# Fitting an Antibody Fv to a Head-Tail Adaptor Protein

A polar protein surface poses a problem of exchange: each group that a binder covers gives up contact with water and needs something in return. The site considered here, on the head-tail adaptor protein from Lactobacillales, mixed charged, polar and aromatic side chains across strands and loops.

Target sequence: MYAPQKLKAQSKAQVEDGIGGFNESWRDYKSFDGYIDLLQGSDLTNAQNAFIEESTHVLIIPQYQAGITDDMRILDESNRWYEITYADDPVNIQHHNELYLKFGGVLDG

Starting Fv: VH: QITLKESGPTLVKPTQTLTLTCTFSGFSLTTTLTGVSWIRQPPGKALEWLALIVWNDEKVNNPSLKSRLTVTKDTSKNQVVLTMTNMDPVDTATYYCAREFRDGAFDYWGQGTLVTVSS VL: DIQMTQSPSSLSTSVGDRVTITCRASQGISDNLAWYQQKPGKAPKLLIYEASKLYSGVASRFSGSGSGTDFTFTISSLQPEDVATYFCQQDYTSLLTFGQGTKLEIK

Folding the sequences together gives this model.
């Protein structure tokens, strides 16, 4: 049976550097189970939707998670990270999340 | 120091609307990626989660009470407000507001306010 | 709705004893479980999050384990100040639910 992955949404935060400036770091926001699937390439070149043309994957979160926005990133258990290109709430009923993703790489762990 | 405190009426008649205010300090819903929930506990019974409002103003209500609940925030005053319509004696409970810590756990709670619904 | 069932409903034991409380979810909830302590007339206090992680400032005699549907909360050596009701809570779904509680007393 297909099983979801454990995933994290992370946000970028400014952390004071102690000398009057700021550094940026990623902080955990939420953890959840989700399904990341590869987007099919044949329809991407014909799309009128620019965010889908940039995307490499789609993430389905079956259990709706509030507060996830497109300036966050998704991190998986293998330290692969994905930029969120578009965050969708299909039919706006808070049933599940649908996030369009662009693969960004693997974090050094 | 992080604190939350509930305020509002302690006695409400059946069919009336309850309005409770959570006033908090030590964090902000605009600069901290967190949320505030309303949670109630009837005397001698389990806690029941009512509603969540998060930093980006997104709101989630308990579906069994969905049509009765409104949650709003005033970030300039560090306040979250719960409105619950058509109160009934079964709604008698201690009402808490609580700050989301991680993944829906709650690390700071107000002291709670007992609301009694009776004629 | 995910129902959380705690066992036992109450427990009476001696100072220094090991205490074990269980929580069962009606469906798999991964490690999305928290444990709270609540004393009479007080708000709950967070002890454990993500099934097994100790919240900051909580005594090391408290611990949690489990994943999926079956979870365990343990006090390694009961202290007098641990007399309270203990609750589990799942956050796997957006509808958060709590166990009915386990009342812990000292003989």

All structures and changes in binding described here were computed, not measured. Binder residues are labelled VH or VL, with sequential numbering along each chain. Each trial was made on the best variant so far, called the working design.

## Trial 1: VH R102T

Were the binder to take on VH R102T, the predicted result would be essentially unchanged binding. The arginine in CDR-H3 formed a salt bridge with target D28, whereas the short, neutral threonine made no lasting contact. The ion pair may have barely repaid the cost of shedding water. Arginine was retained.

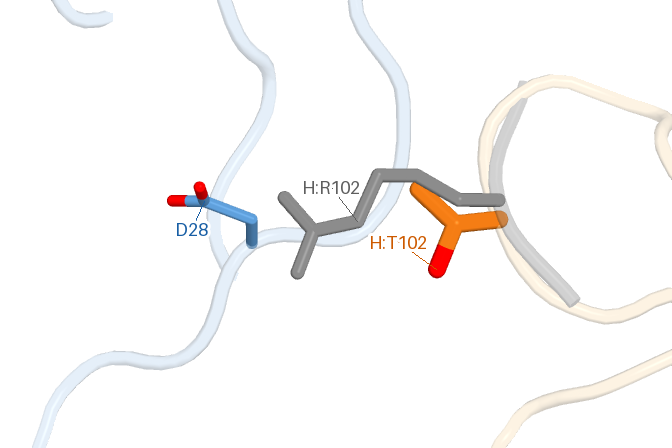
VH R102T beside target D28, with the old side chain gray, the new one orange and the target blue. The close-ups each come from a single predicted structure, whose polar contacts are dashed; the text follows the consensus of the predictions, so the two can differ.

## Trial 2: VH W55F

As far as predicted binding went, VH W55F was beneficial. In CDR-H2, tryptophan had rested against target Y29, T69 and M72. Phenylalanine lay against target G67 instead, and VH V54 lost contact with target A66. The smaller ring perhaps fitted this loop more easily, although the contacts alone did not explain the gain. The variant became the working design.

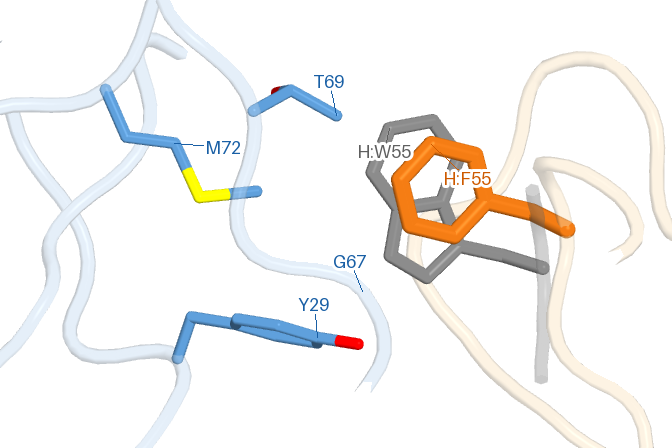
VH W55F with target Y29, G67, T69 and M72.

## Trial 3: VH F55W and VL D31S

In the modelled complex, the variant with VH F55W and VL D31S bound less favorably than the working design. Tryptophan traded contact with target G67 for T69, and VH V54 again met target A66. In CDR-L1, serine only grazed target K6, with which aspartate had formed a salt bridge. Reversing Trial 2 probably contributed to the loss, but the cost of removing the charge was not isolated. Neither substitution was kept.

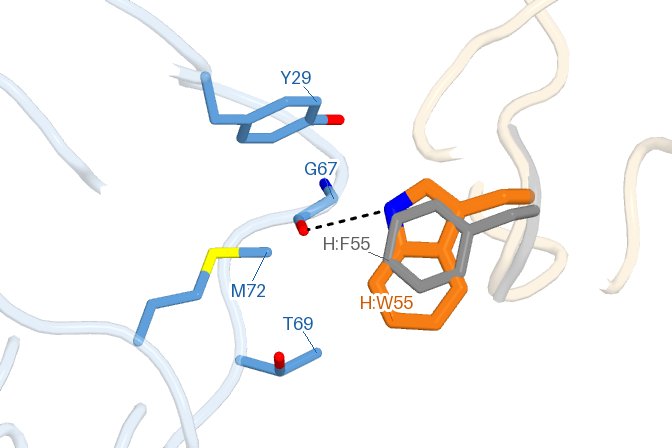
VH F55W with target Y29, G67, T69 and M72.

## Trial 4: VH E58Y

Introducing VH E58Y was predicted to cause a large loss of binding. The CDR-H2 glutamate had lain against target A66 while hydrogen bonding to target Y64 and the backbone of G67. Tyrosine could not be placed reliably, but a bulky, neutral ring seemed unlikely to reproduce the bonds of a carboxylate. Glutamate stayed.

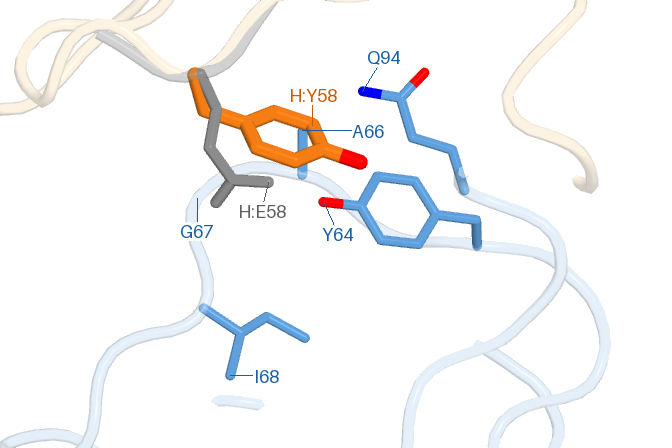
VH E58Y, laid onto the earlier design's pose, with target Y64, A66, G67, I68 and Q94.

## Trial 5: VH D103N and VL Y92F

For computed binding, the combination of VH D103N and VL Y92F was detrimental. VH D103 in CDR-H3 had touched target K30 and hydrogen bonded to target S31. VL Y92 in CDR-L3 had lain against target D33 and Q63, hydrogen bonding to the former. The variant gave no dependable geometry, and this trial alone could not separate the loss of a charge from the loss of a hydroxyl. The pair was set aside.

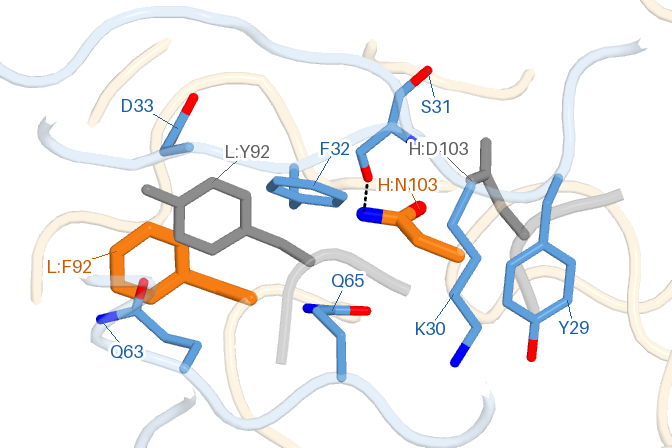
VH D103N and VL Y92F among target residues including K30, S31, D33 and Q63.

## Trial 6: VH V60S

Modelled with the target, the VH V60S variant bound less favorably than the working design. This CDR-H2 valine only skirted target Y64, A66 and Q94, and the position of serine was uncertain. Such faint contacts did not explain the loss, although valine may have supported the shape of its own loop. It was retained.

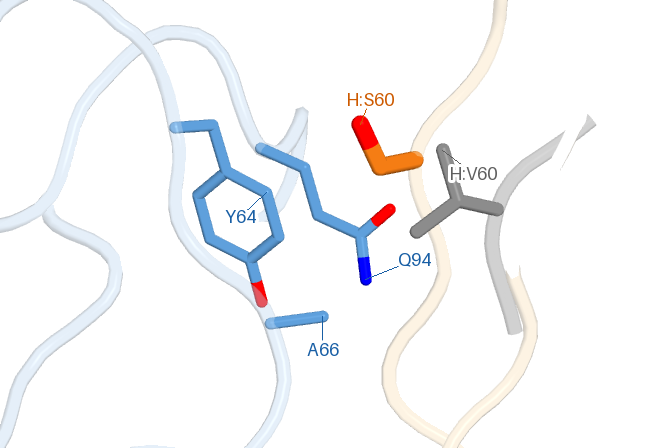
VH V60S near target Y64, A66 and Q94.

## Trial 7: VL S94W

Were the binder to acquire VL S94W, the expected result would be much weaker binding. The CDR-L3 serine lay just within reach of target Y64, and no reliable arrangement emerged for tryptophan. There was plausibly too little room for an indole ring. The working design was unchanged.

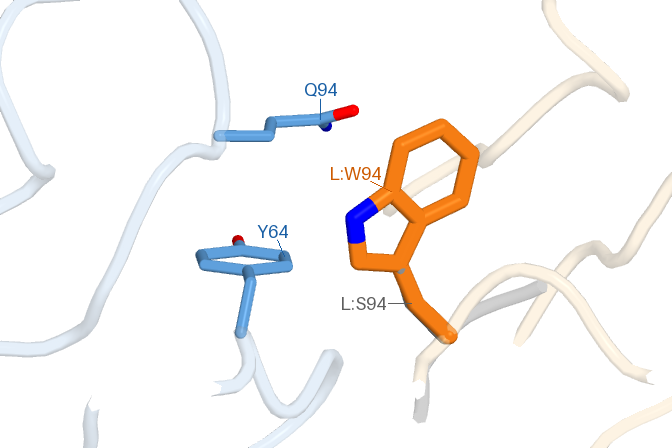
VL S94W near target Y64 and Q94.

## Trial 8: VH D103N

In terms of predicted binding, VH D103N alone was beneficial. Like aspartate, asparagine touched target K30 and hydrogen bonded to the side chain and backbone of target S31. A neutral amide may have supplied these bonds at a lower cost of burial. The substitution was carried forward, and its success pointed to VL Y92F as the liability in Trial 5.

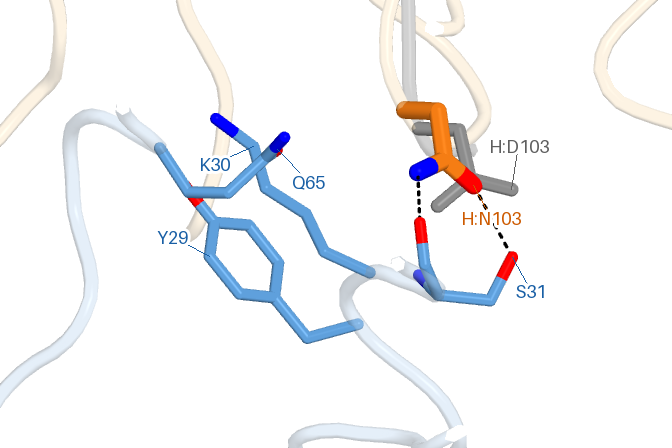
VH D103N with target Y29, K30, S31 and Q65.

## Trial 9: VH L33G and VL N32G

In the computed complex, the variant with VH L33G and VL N32G bound more favorably than the working design. In CDR-H1, leucine had pressed against target Y29, which glycine scarcely reached. In CDR-L1, glycine gave up the asparagine's marginal contacts with target K6 and S31. Elsewhere, VH N56 met target T69, and VH N103 lost a hydrogen bond to target S31.

The loops may have settled differently, but the contacts offered no clear explanation, and neither substitution could be credited alone. Both were carried forward.

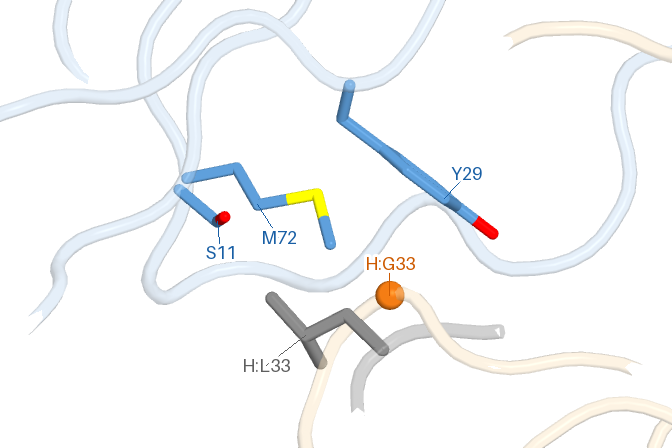
VH L33G with target S11, Y29 and M72.

## Trial 10: VL G32N and VL L95F

Adopting VL G32N and VL L95F together was predicted to improve binding. Neither outgoing residue had held a persistent target contact. The restored asparagine hydrogen bonded to target K6 and the backbone of S31, while phenylalanine in CDR-L3 lay against target Y64.

CDR-H3 also adjusted: VH R102 gained packing and a hydrogen bond at target D28, and VH N103 exchanged packing against target S31 for a main-chain hydrogen bond with target Y29. The benefit may thus have been spread across the interface. Both substitutions entered the working design.

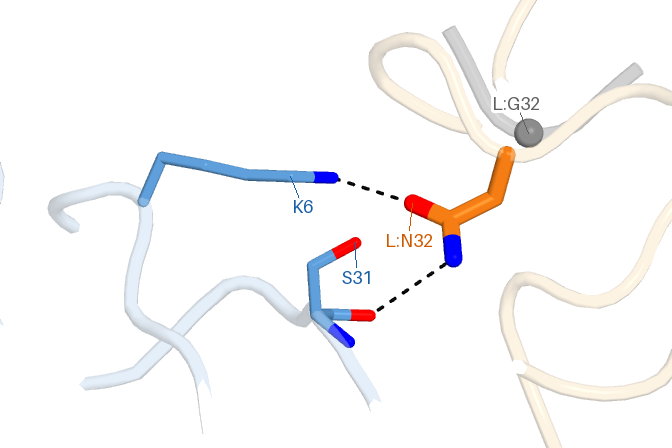
VL G32N with target K6 and S31.

## Trial 11: VH E58Y and VL S30G

As far as modelled binding went, VH E58Y with VL S30G was strongly detrimental. The pair removed the glutamate that bonded to target Y64 and G67 and the CDR-L1 serine that bonded to target K6. Neither replacement could be located with confidence. Given Trial 4, VH E58Y could have accounted for the loss, leaving the effect of glycine unknown. Both were discarded.

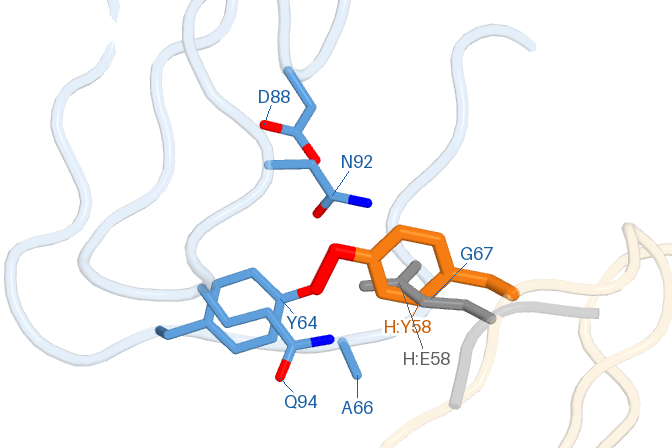
VH E58Y among target residues including Y64, A66 and G67.

## Trial 12: VL S30Y

In the predicted complex, the VL S30Y variant bound far less favorably than the working design. Tyrosine lay against target K6 and D33 but lacked the serine's hydrogen bond to that lysine. VH R102 also lost its bond to the backbone of target D28. Covering charged groups with a ring, without bonding to them, was a likely penalty. Serine remained.

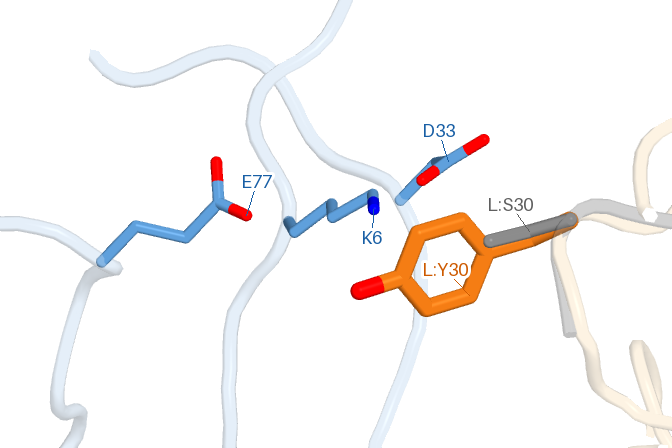
VL S30Y with target K6, D33 and E77.

## Trial 13: VL S30Q and VL F95G

Were the binder to take on VL S30Q and VL F95G, the predicted result would be weaker binding. Glutamine hydrogen bonded to target D33 instead of K6, and glycine forfeited the ring's contact with target Y64. Hydrogen bonds from VL N32, Y92 and T93 to target K6, Q65 and Y64, respectively, also disappeared, and VL K53 approached the like-charged target K8. The light chain appeared less well seated, though the blame could not be divided. Neither substitution was kept.

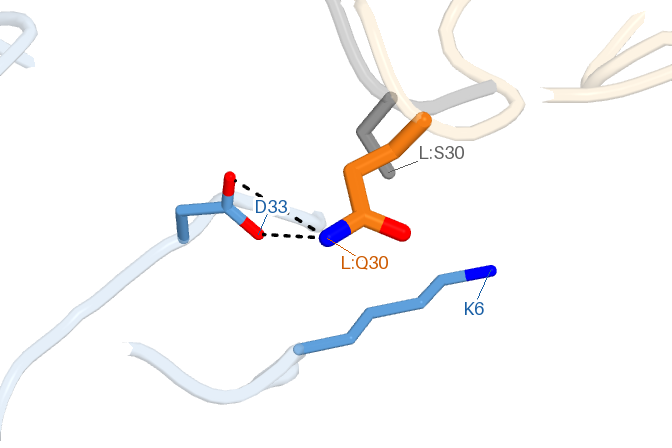
VL S30Q with target K6 and D33.

## Trial 14: VH G33Y

For predicted binding, VH G33Y was about neutral. Where glycine had only brushed target Y29, tyrosine reached target S11, D71 and M72 and hydrogen bonded to the aspartate. Meanwhile, VH R102 lost its salt bridge with target D28. Since that bridge had seemed dispensable in Trial 1, the new contacts may also have been worth little. Glycine was retained.

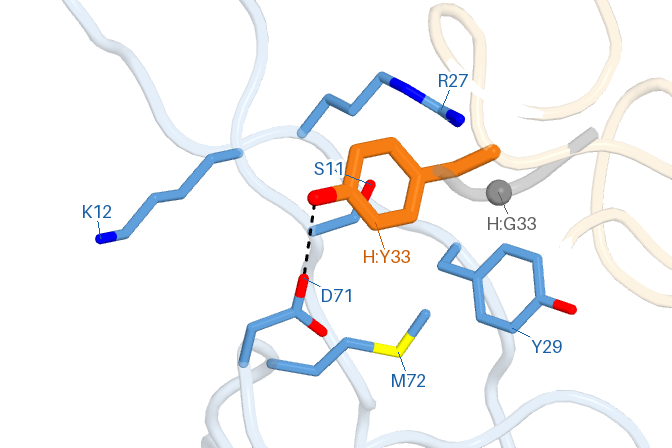
VH G33Y among target residues including S11, Y29, D71 and M72.

## Trial 15: VL F95H

Modelled against the target, the VL F95H variant bound about as favorably as the working design. Histidine did not maintain the phenylalanine's contact with target Y64. VL T93 and S94 lost hydrogen bonds to that residue's backbone, and VL S94 also lost its bond to target K30. The contacts did not explain this tolerance. Phenylalanine stayed.

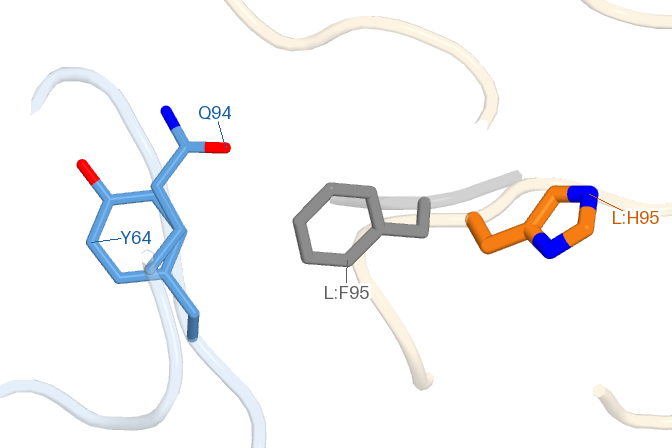
VL F95H near target Y64 and Q94.

## The resulting design

The best design was that of Trial 10, which was predicted to bind far better than the starting Fv, through a confidently modelled interface. It carried VH L33G, W55F and D103N together with VL L95F; VL N32 had been replaced and then restored.

Final Fv: VH: QITLKESGPTLVKPTQTLTLTCTFSGFSLTTTGTGVSWIRQPPGKALEWLALIVFNDEKVNNPSLKSRLTVTKDTSKNQVVLTMTNMDPVDTATYYCAREFRNGAFDYWGQGTLVTVSS VL: DIQMTQSPSSLSTSVGDRVTITCRASQGISDNLAWYQQKPGKAPKLLIYEASKLYSGVASRFSGSGSGTDFTFTISSLQPEDVATYFCQQDYTSFLTFGQGTKLEIK

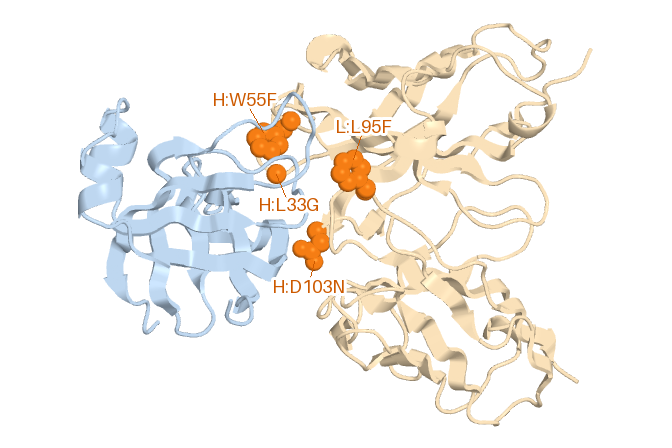
The final complex, with the target pale blue, the binder pale orange and the side chains that differ from the start as orange spheres.

## What the predictions favored

Along the target loop from Q63 to T69, the predictions favored a hydrogen-bonding glutamate at VH 58, phenylalanine over tryptophan at VH 55, and valine over serine at VH 60. A small serine suited VL 94. Phenylalanine and histidine served about equally at VL 95.

Along the target strand from D28 to D33, they favored a neutral amide at VH 103 and a tyrosine, with its hydroxyl, at VL 92. Target K6 was met by the short polar side chains of VL S30, D31 and N32, although only the serine was tested alone. VH 33 and VH 102 each tolerated very different side chains.

The changes to avoid were large aromatic rings at VH 58, VL 30 and VL 94, which brought the steepest predicted losses. Overall, the models favored compact, well-matched polar groups at this site, and additional contact did not by itself improve predicted binding.